Student: The target is a Spo0E-like sporulation regulatory protein from Nitrobacteraceae, possibly one domain of it: MDRNLVLLNRNIARLRRDVRLQSCEIEQLIAADLDCTPAAQRLMRAQADLVLFIERRERLIAPAAHER

The starting binder is a nanobody, numbered sequentially rather than by an antibody scheme: EVQLVESGGGLVQPGGSLTLSCAASGFTFRNATMAWYRQAPGKKRELVAGVIHLGVTLYMDSVKGRFTISRDNAKNSVYLQMNSLRAEDTAVYYCAAFVVDGSGDVQFYWGQGTLVTVSS

Predicted starting complex, target first:
């Protein structure tokens, strides 16, 4: 097992959970008629981080895995 | 099947403007966070702008005030208005969708990209 892949999978799982929790926070703020802008911006930054880690993993397991 | 199709890229001079469009299908668009990313040659793909289903936006500092993201839920489309373009804005621009399913899991998709070249 590639140690980089194990670490990427752990970070991806953590970020997916963070995105889920932040999405729930936003729904709670909306239901309470509170400002959700900071939480929505945190969500979108977490989503951007998730994209980066997923892209790194795809490069490790894609059809080009032996090209390097 | 999820599809995201970008259009509107091209060659413009510095200071010019372009509007990028992204047509989406295969998921419940109104529930998704939509975003634009870009990738310049030799660089990592980076978030440019995002908009959640409730209309709250986020911009990278380098594009704030010059770019505007918008969405049209009736047309399943997201747009990026790019004004005051600079050479450093040259990149392939990608539409992205973050779709939360009923169990709260995030699924993530993107299109094939549209090239924007800002050159004299």
């Amino acid at each position: 097992m590639d140690r980089n892949l194990v670490l990427l999978n752990r970070n991806i799982a953590r970020l997916r959970r963070d995105v889920r929790l932040q999405s729930c926070e936003i729904e709670q703020l909306i239901a309470a008629d509170l400002d959700c802008t900071p939480a929505a911006q945190r969500l979108m930054r977490a989503q951007a981080d998730l994209v980066l880690f997923i892209e790194r993993r795809e490069r490790l397991i894609a059809p080009a895995a032996h090209e390097r | 099947e999820v599809q995201l199709v970008e259009s509107g890229g091209g060659l413009v001079q510095p200071g010019g403007s372009l509007t990028l469009s992204c047509a989406a299908s295969g998921f419940t668009f109104r529930n998704a966070t939509m975003a634009w990313y870009r990738q310049a040659p030799g660089k990592k793909r980076e978030l440019v702008a995002g908009v959640i289903h409730l209309g709250v936006t986020l911009y990278m500092d380098s594009v704030k005030g010059r770019f505007t993201i918008s969405r049209d839920n009736a047309k399943n489309s997201v747009y990026l208005q790019m004004n005051s373009l600079r050479a450093e804005d040259t990149a392939v621009y990608y539409c992205a969708a973050f779709v939360v399913d009923g169990s709260g899991d995030v699924q993530f998709y993107w299109g094939q990209g549209t090239l924007v070249t800002v050159s004299s």

What is the site like?

Tutor: It is mostly helical, mixing nonpolar target residues such as Ala40, Met44 and Val51 with glutamines and charged side chains. All structures and binding effects here come from computation, not measurement.

Student: In the binder's CDR3 loop, Phe98 rests against target Gln47 and Val51. Would the Phe98Asn mutant bind less well than the start?

Tutor: Yes, it is predicted to bind less well. No reliable pose emerges, but small, polar asparagine probably cannot replace the ring's packing.

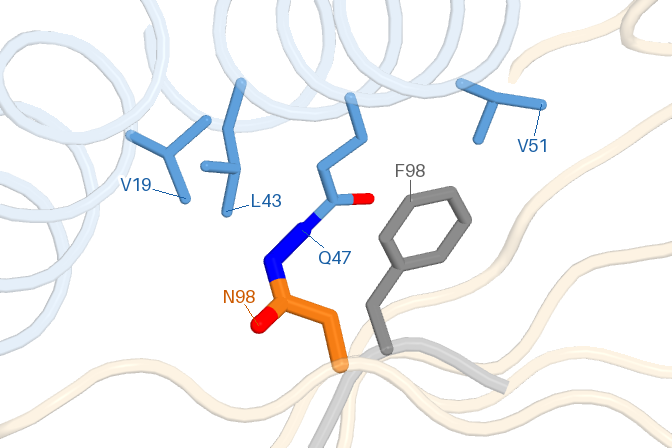
Phe98Asn near target Gln47 and Val51, with the old side chain gray, the new one orange and target residues blue. Throughout, dashed lines are the polar contacts of just the one model drawn; the description keeps to bonds found in a majority of the models.

Student: Ile52, in CDR2, touches target Ala40 and Met44. Would you expect Ile52Val to destabilise the complex?

Tutor: Yes, the complex is likely destabilised. Its geometry is uncertain, though losing one carbon may loosen a close fit.

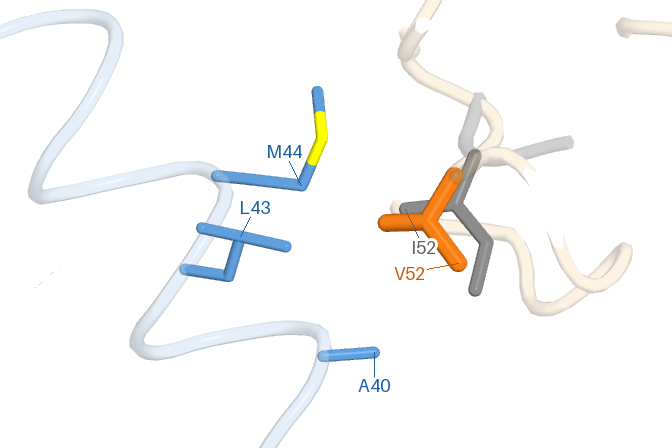
Ile52Val beside target Ala40, Leu43 and Met44.

Student: Thr33, in CDR1, meets target Met44 and Gln47. Would Thr33Tyr disrupt binding?

Tutor: Yes, predicted binding is severely disrupted. The mutant cannot be placed confidently; perhaps the ring needs more room than threonine leaves.

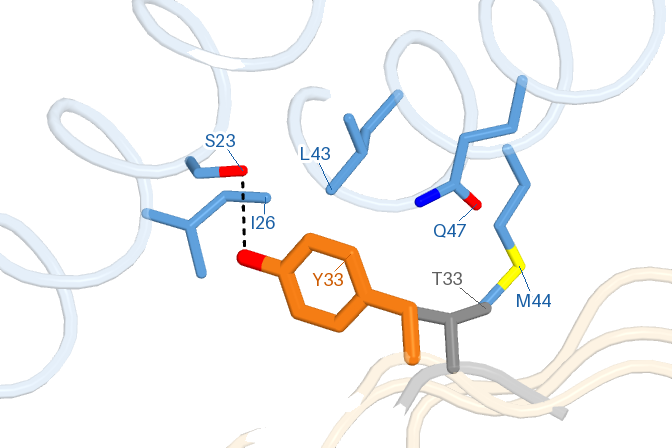
Thr33Tyr among target Ile26, Leu43, Met44 and Gln47.

Student: The binder's own Val51, in CDR2, only grazes target Met44. Briefly: Val51Ile and binding?

Tutor: It improves predicted binding, so this becomes the working design. Isoleucine also just grazes Met44. Binder Tyr37 loses contact with target Val51, and binder Lys44 is no longer near the like-charged target Arg56. A subtle repositioning may help, but the local contact doesn't explain the gain.

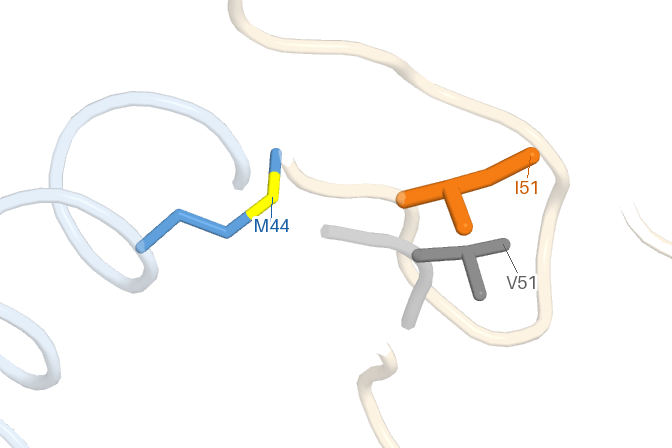
Val51Ile beside target Met44.

Student: Would Thr33Gln, replacing the threonine against target Met44 and Gln47, bind less well than the working design?

Tutor: Yes, far less well in the prediction, with no dependable pose. Glutamine and tyrosine are both larger than threonine, which suggests limited space.

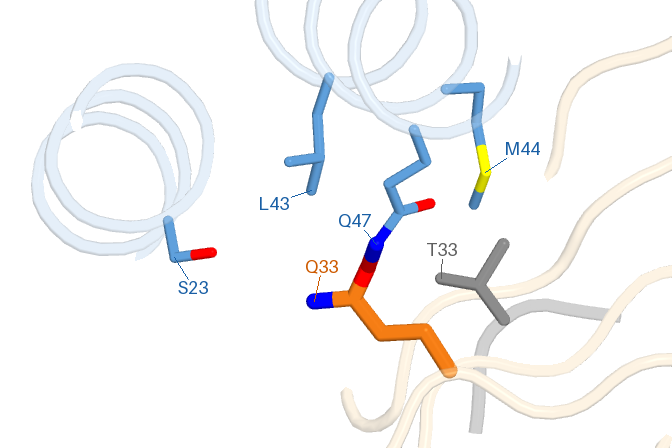
Thr33Gln among target Ser23, Leu43, Met44 and Gln47.

Student: Asp105, in CDR3, lies against target Arg16 and forms a salt bridge with Arg20. Would you expect Asp105Trp to destabilise the complex?

Tutor: Yes, it is likely destabilised. Tryptophan still touches Arg16 but loses the salt bridge, so charge probably serves better than bulk beside these arginines.

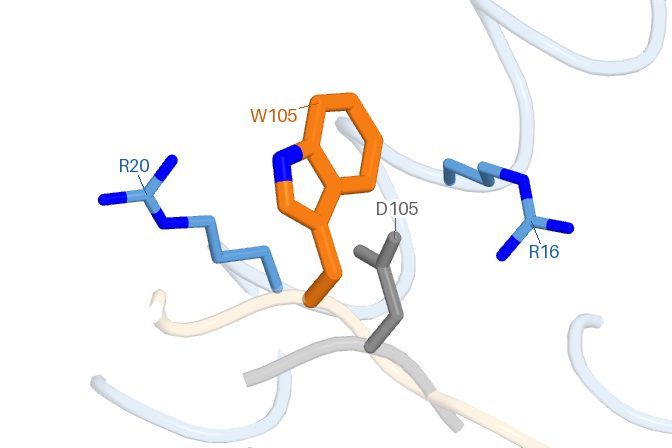
Asp105Trp with target Arg16 and Arg20.

Student: Val56, in CDR2, sits against target Thr37 and Ala40. Would Val56Leu disrupt binding?

Tutor: Yes, modelled binding suffers badly. There is no trustworthy pose, but the longer leucine may not fit so close to the helix.

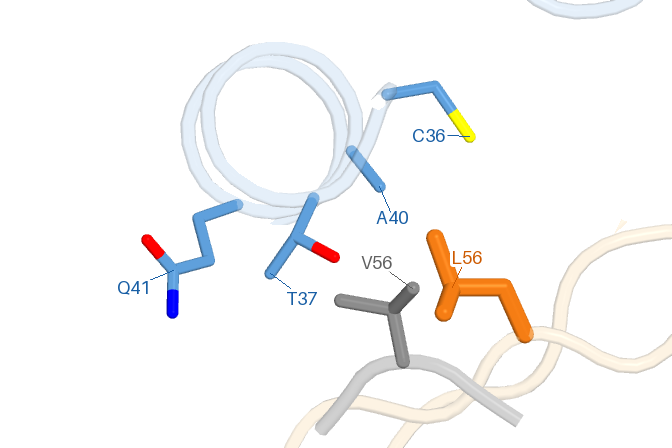
Val56Leu near target Cys36, Thr37, Ala40 and Gln41.

Student: And Val56Ser, at that same contact with Thr37 and Ala40?

Tutor: It greatly impairs predicted binding. The pose is again unresolved; serine presumably offers too little nonpolar surface.

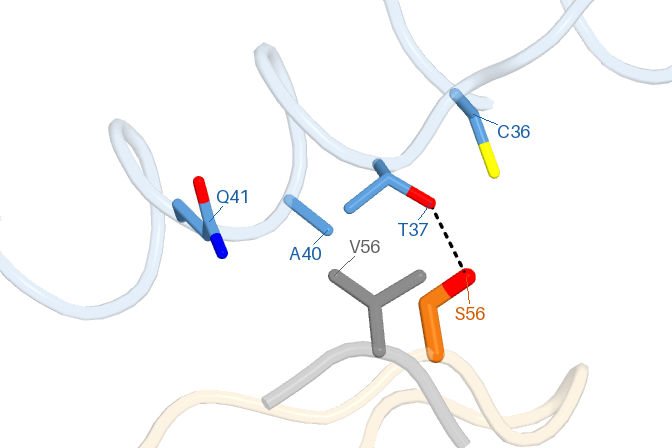
Val56Ser near target Thr37 and Ala40.

Student: Would Val56Asp, facing that same pair, bind less well than the working design?

Tutor: Yes, it is expected to bind far less well. Its contacts are uncertain, but burying a charge without a partner is usually costly.

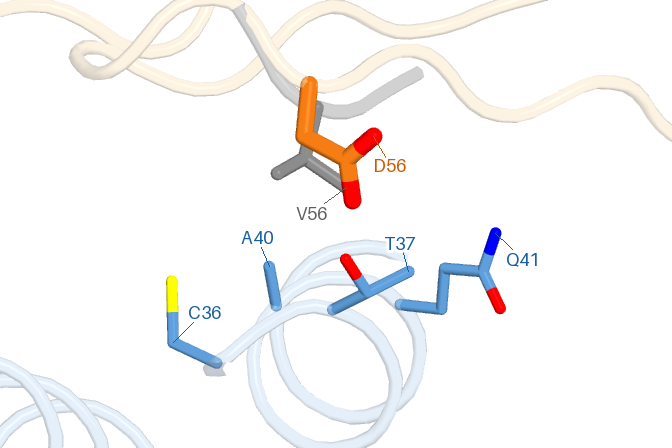
Val56Asp laid onto the earlier design's pose, near target Thr37 and Ala40.

Student: Val106, in CDR3, touches target Val19 and makes a backbone hydrogen bond to Arg16. Would you expect Val106Asp to destabilise the complex?

Tutor: No, the complex is likely stabilised, and the swap joins the working design. Aspartate keeps both contacts and adds a hydrogen bond to target Gln47, while binder Asp105 gains a salt bridge with Arg16. This acid probably pays because it has polar partners nearby.

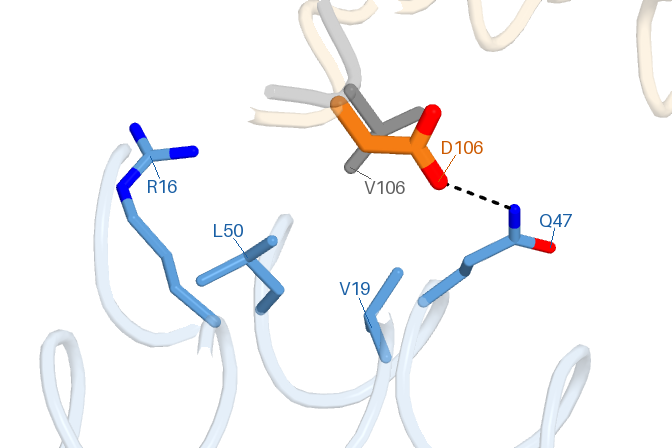
Val106Asp among target Arg16, Val19, Gln47 and Leu50.

Student: Would Ile52Leu, reshaping the side chain on target Ala40 and Met44, disrupt binding?

Tutor: Yes, computed binding drops sharply. Leucine leaves both residues and merely brushes target Ile26, and binder Asp105 loses its bridge to target Arg16. The two side chains are isomers, so branching seems to matter.

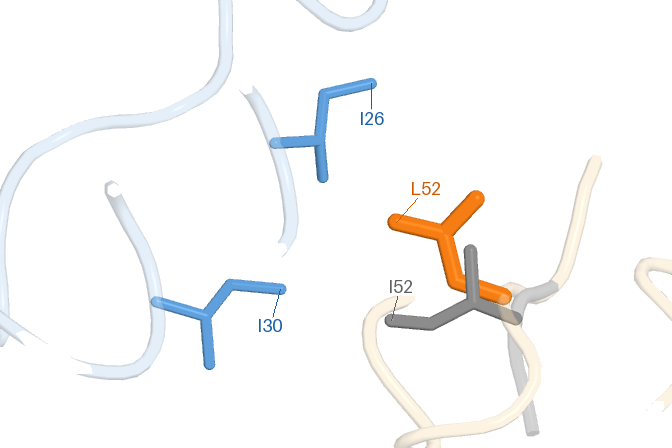
Ile52Leu near target Ile26 and Ile30, with the old binder laid onto the new pose.

Student: Leu54, in CDR2, leans on target Ile30. Briefly: Leu54Ala and binding?

Tutor: It improves binding in the model and is carried forward. Alanine hardly reaches Ile30, but binder His53 gains a hydrogen bond to target Glu27. Trimming the side chain may let its neighbour settle into place.

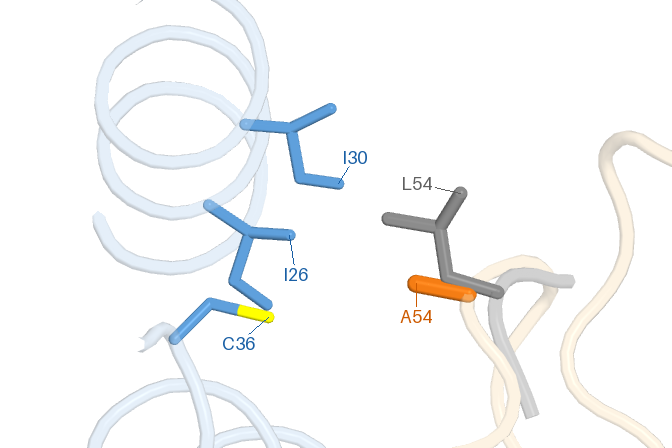
Leu54Ala near target Ile26, Ile30 and Cys36.

Student: Binder Asp106 contacts target Arg16, Val19 and Gln47. Would Asp106Phe bind less well than the working design?

Tutor: Yes, far less well by prediction. The Arg16 backbone bond and Val19 contact survive, but the Gln47 hydrogen bond goes. Binder Leu47 also leaves target Ala48, while binder Ala54 closes on target Ile30. Valine lacked that hydrogen bond too, so the ring's bulk may add to the cost.

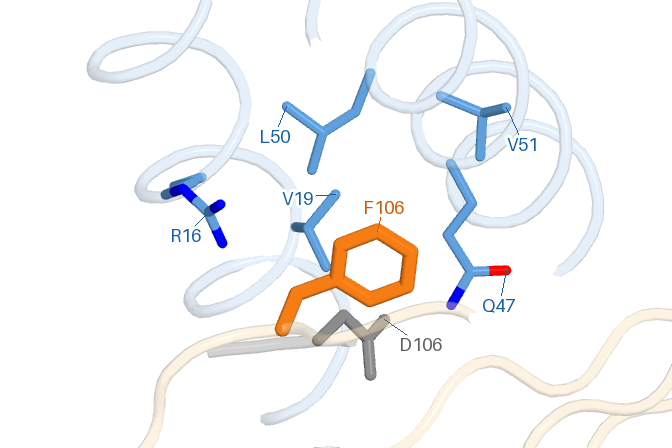
Asp106Phe among target Arg16, Val19, Gln47 and Val51.

Student: Leu58, in CDR2, spans target Gln41, Met44 and Arg45. Would you expect Leu58Phe to destabilise the complex?

Tutor: Yes, it is likely much less stable. Phenylalanine keeps only Met44, and binder Thr57 loses its backbone hydrogen bond to Gln41, although binder Ala54 gains contact with target Ile30. The rigid ring probably nudges this stretch off the helix.

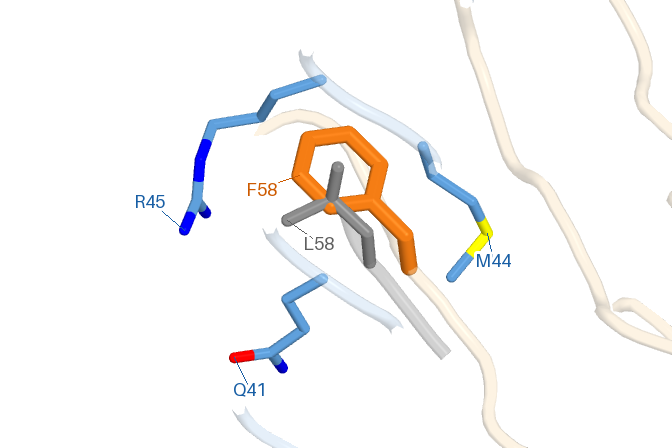
Leu58Phe beside target Gln41, Met44 and Arg45.

Student: Binder Ile51 only skims target Met44. Would Ile51Phe disrupt binding?

Tutor: Yes, predicted binding is heavily disrupted, and no convincing pose appears. The ring might disturb the nanobody's own packing beneath CDR2.

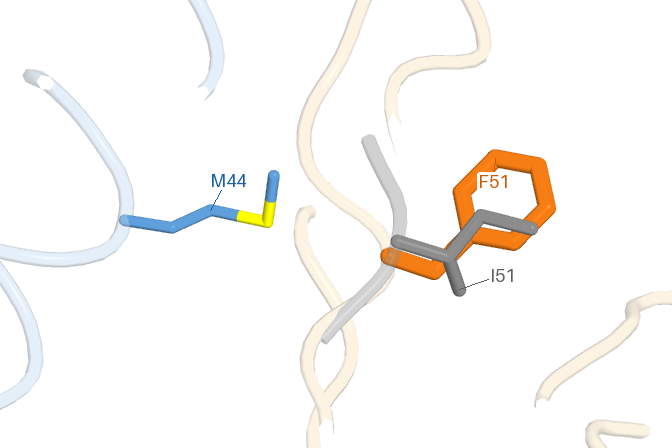
Ile51Phe laid onto the earlier design's pose, near target Met44.

Student: And Ile51Gln, at that same light contact?

Tutor: It strongly impairs modelled binding. Glutamine still skims Met44, but binder Thr33 loses its packing against target Gln47, and binder Asp105 loses both packing and salt bridge with target Arg16. Binder position 51 therefore seems to act indirectly, by supporting the loops.

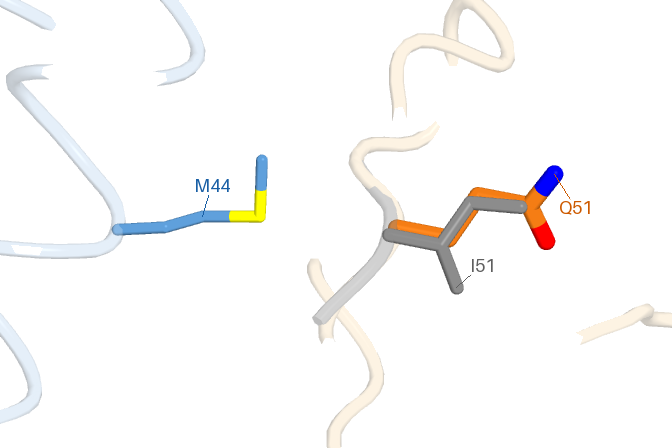
Ile51Gln beside target Met44.

Student: Would Ile52Asp, replacing the isoleucine on target Ala40 and Met44, bind less well than the working design?

Tutor: Yes, it is computed to bind far less well. Its placement is unclear, but a short, charged side chain probably suits this nonpolar patch poorly.

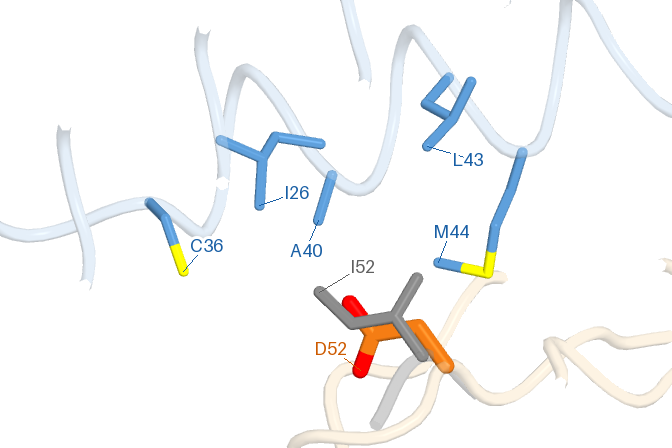
Ile52Asp among target Ile26, Ala40, Leu43 and Met44.

Student: Ser103, in CDR3, scarcely reaches target Arg20. Would you expect Ser103Thr to destabilise the complex?

Tutor: No, stability likely stays about the same, and the working design keeps serine. Threonine makes no consistent target contact, so its extra methyl probably has little to affect.

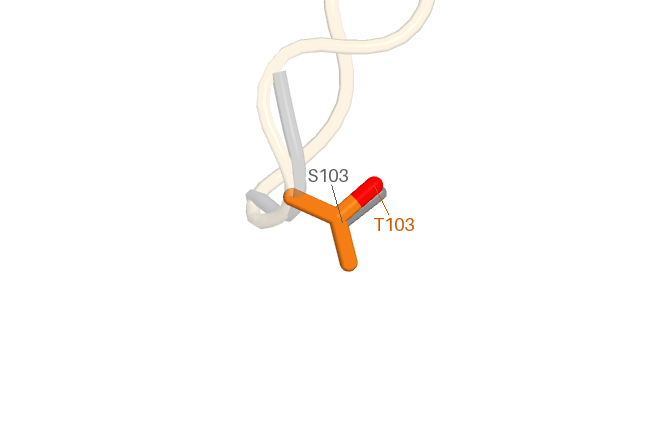
Ser103Thr, with no target residue close enough to be drawn.

Student: Binder Val56 still meets target Thr37 and Ala40. Would Val56Leu disrupt binding now that Asp106 and Ala54 are present?

Tutor: Yes, predicted binding is again severely disrupted. Leucine touches target Cys36 and Ala40 but leaves Thr37, and binder Thr57 loses its backbone bond to target Gln41. The extra length plausibly displaces the neighbouring backbone.

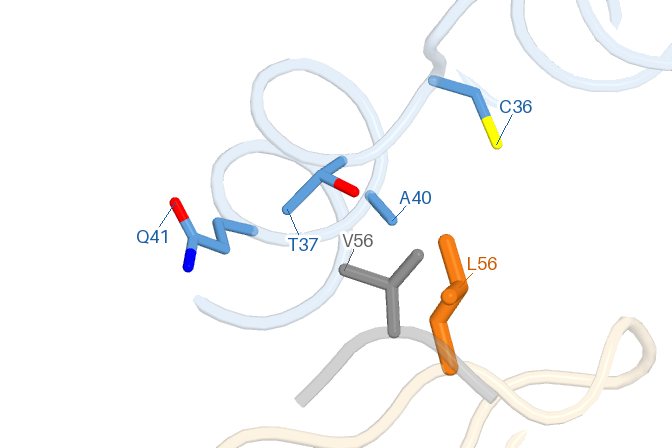
Val56Leu among target Cys36, Thr37, Ala40 and Gln41.

Student: Which design comes out best overall?

Tutor: Val51Ile/Leu54Ala/Val106Asp, which is predicted to bind far better than the start, with moderate confidence in its interface: EVQLVESGGGLVQPGGSLTLSCAASGFTFRNATMAWYRQAPGKKRELVAGIIHAGVTLYMDSVKGRFTISRDNAKNSVYLQMNSLRAEDTAVYYCAAFVVDGSGDDQFYWGQGTLVTVSS

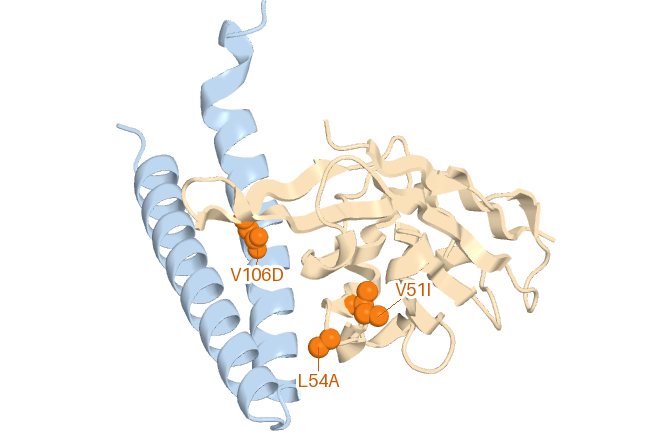
The whole final complex, with the target pale blue, the binder pale orange and side chains that differ from the start as orange spheres.

Student: So what does this target want from a binder?

Tutor: The predictions favor closely fitted side chains along the target helix from Thr37 to Arg45: threonine at binder position 33, isoleucine at 52, valine at 56 and leucine at 58, with the Thr57 backbone bonding to target Gln41. They also favor isoleucine at binder position 51, probably as support, and a small alanine at 54, which may help His53 reach target Glu27.

In CDR3, they favor the aromatic Phe98 against target Gln47 and Val51, and aspartates at 105 and 106 facing target Arg16, Arg20 and Gln47. They argue against enlarging binder residues 33, 56 or 58, putting an aromatic or polar residue at 51, placing an acid at 52 or 56, and trading either CDR3 aspartate for a ring. At 52 and 56, even shrinking the side chain or swapping in a similar hydrophobic one costs predicted binding, so exact shape appears to count alongside nonpolar character.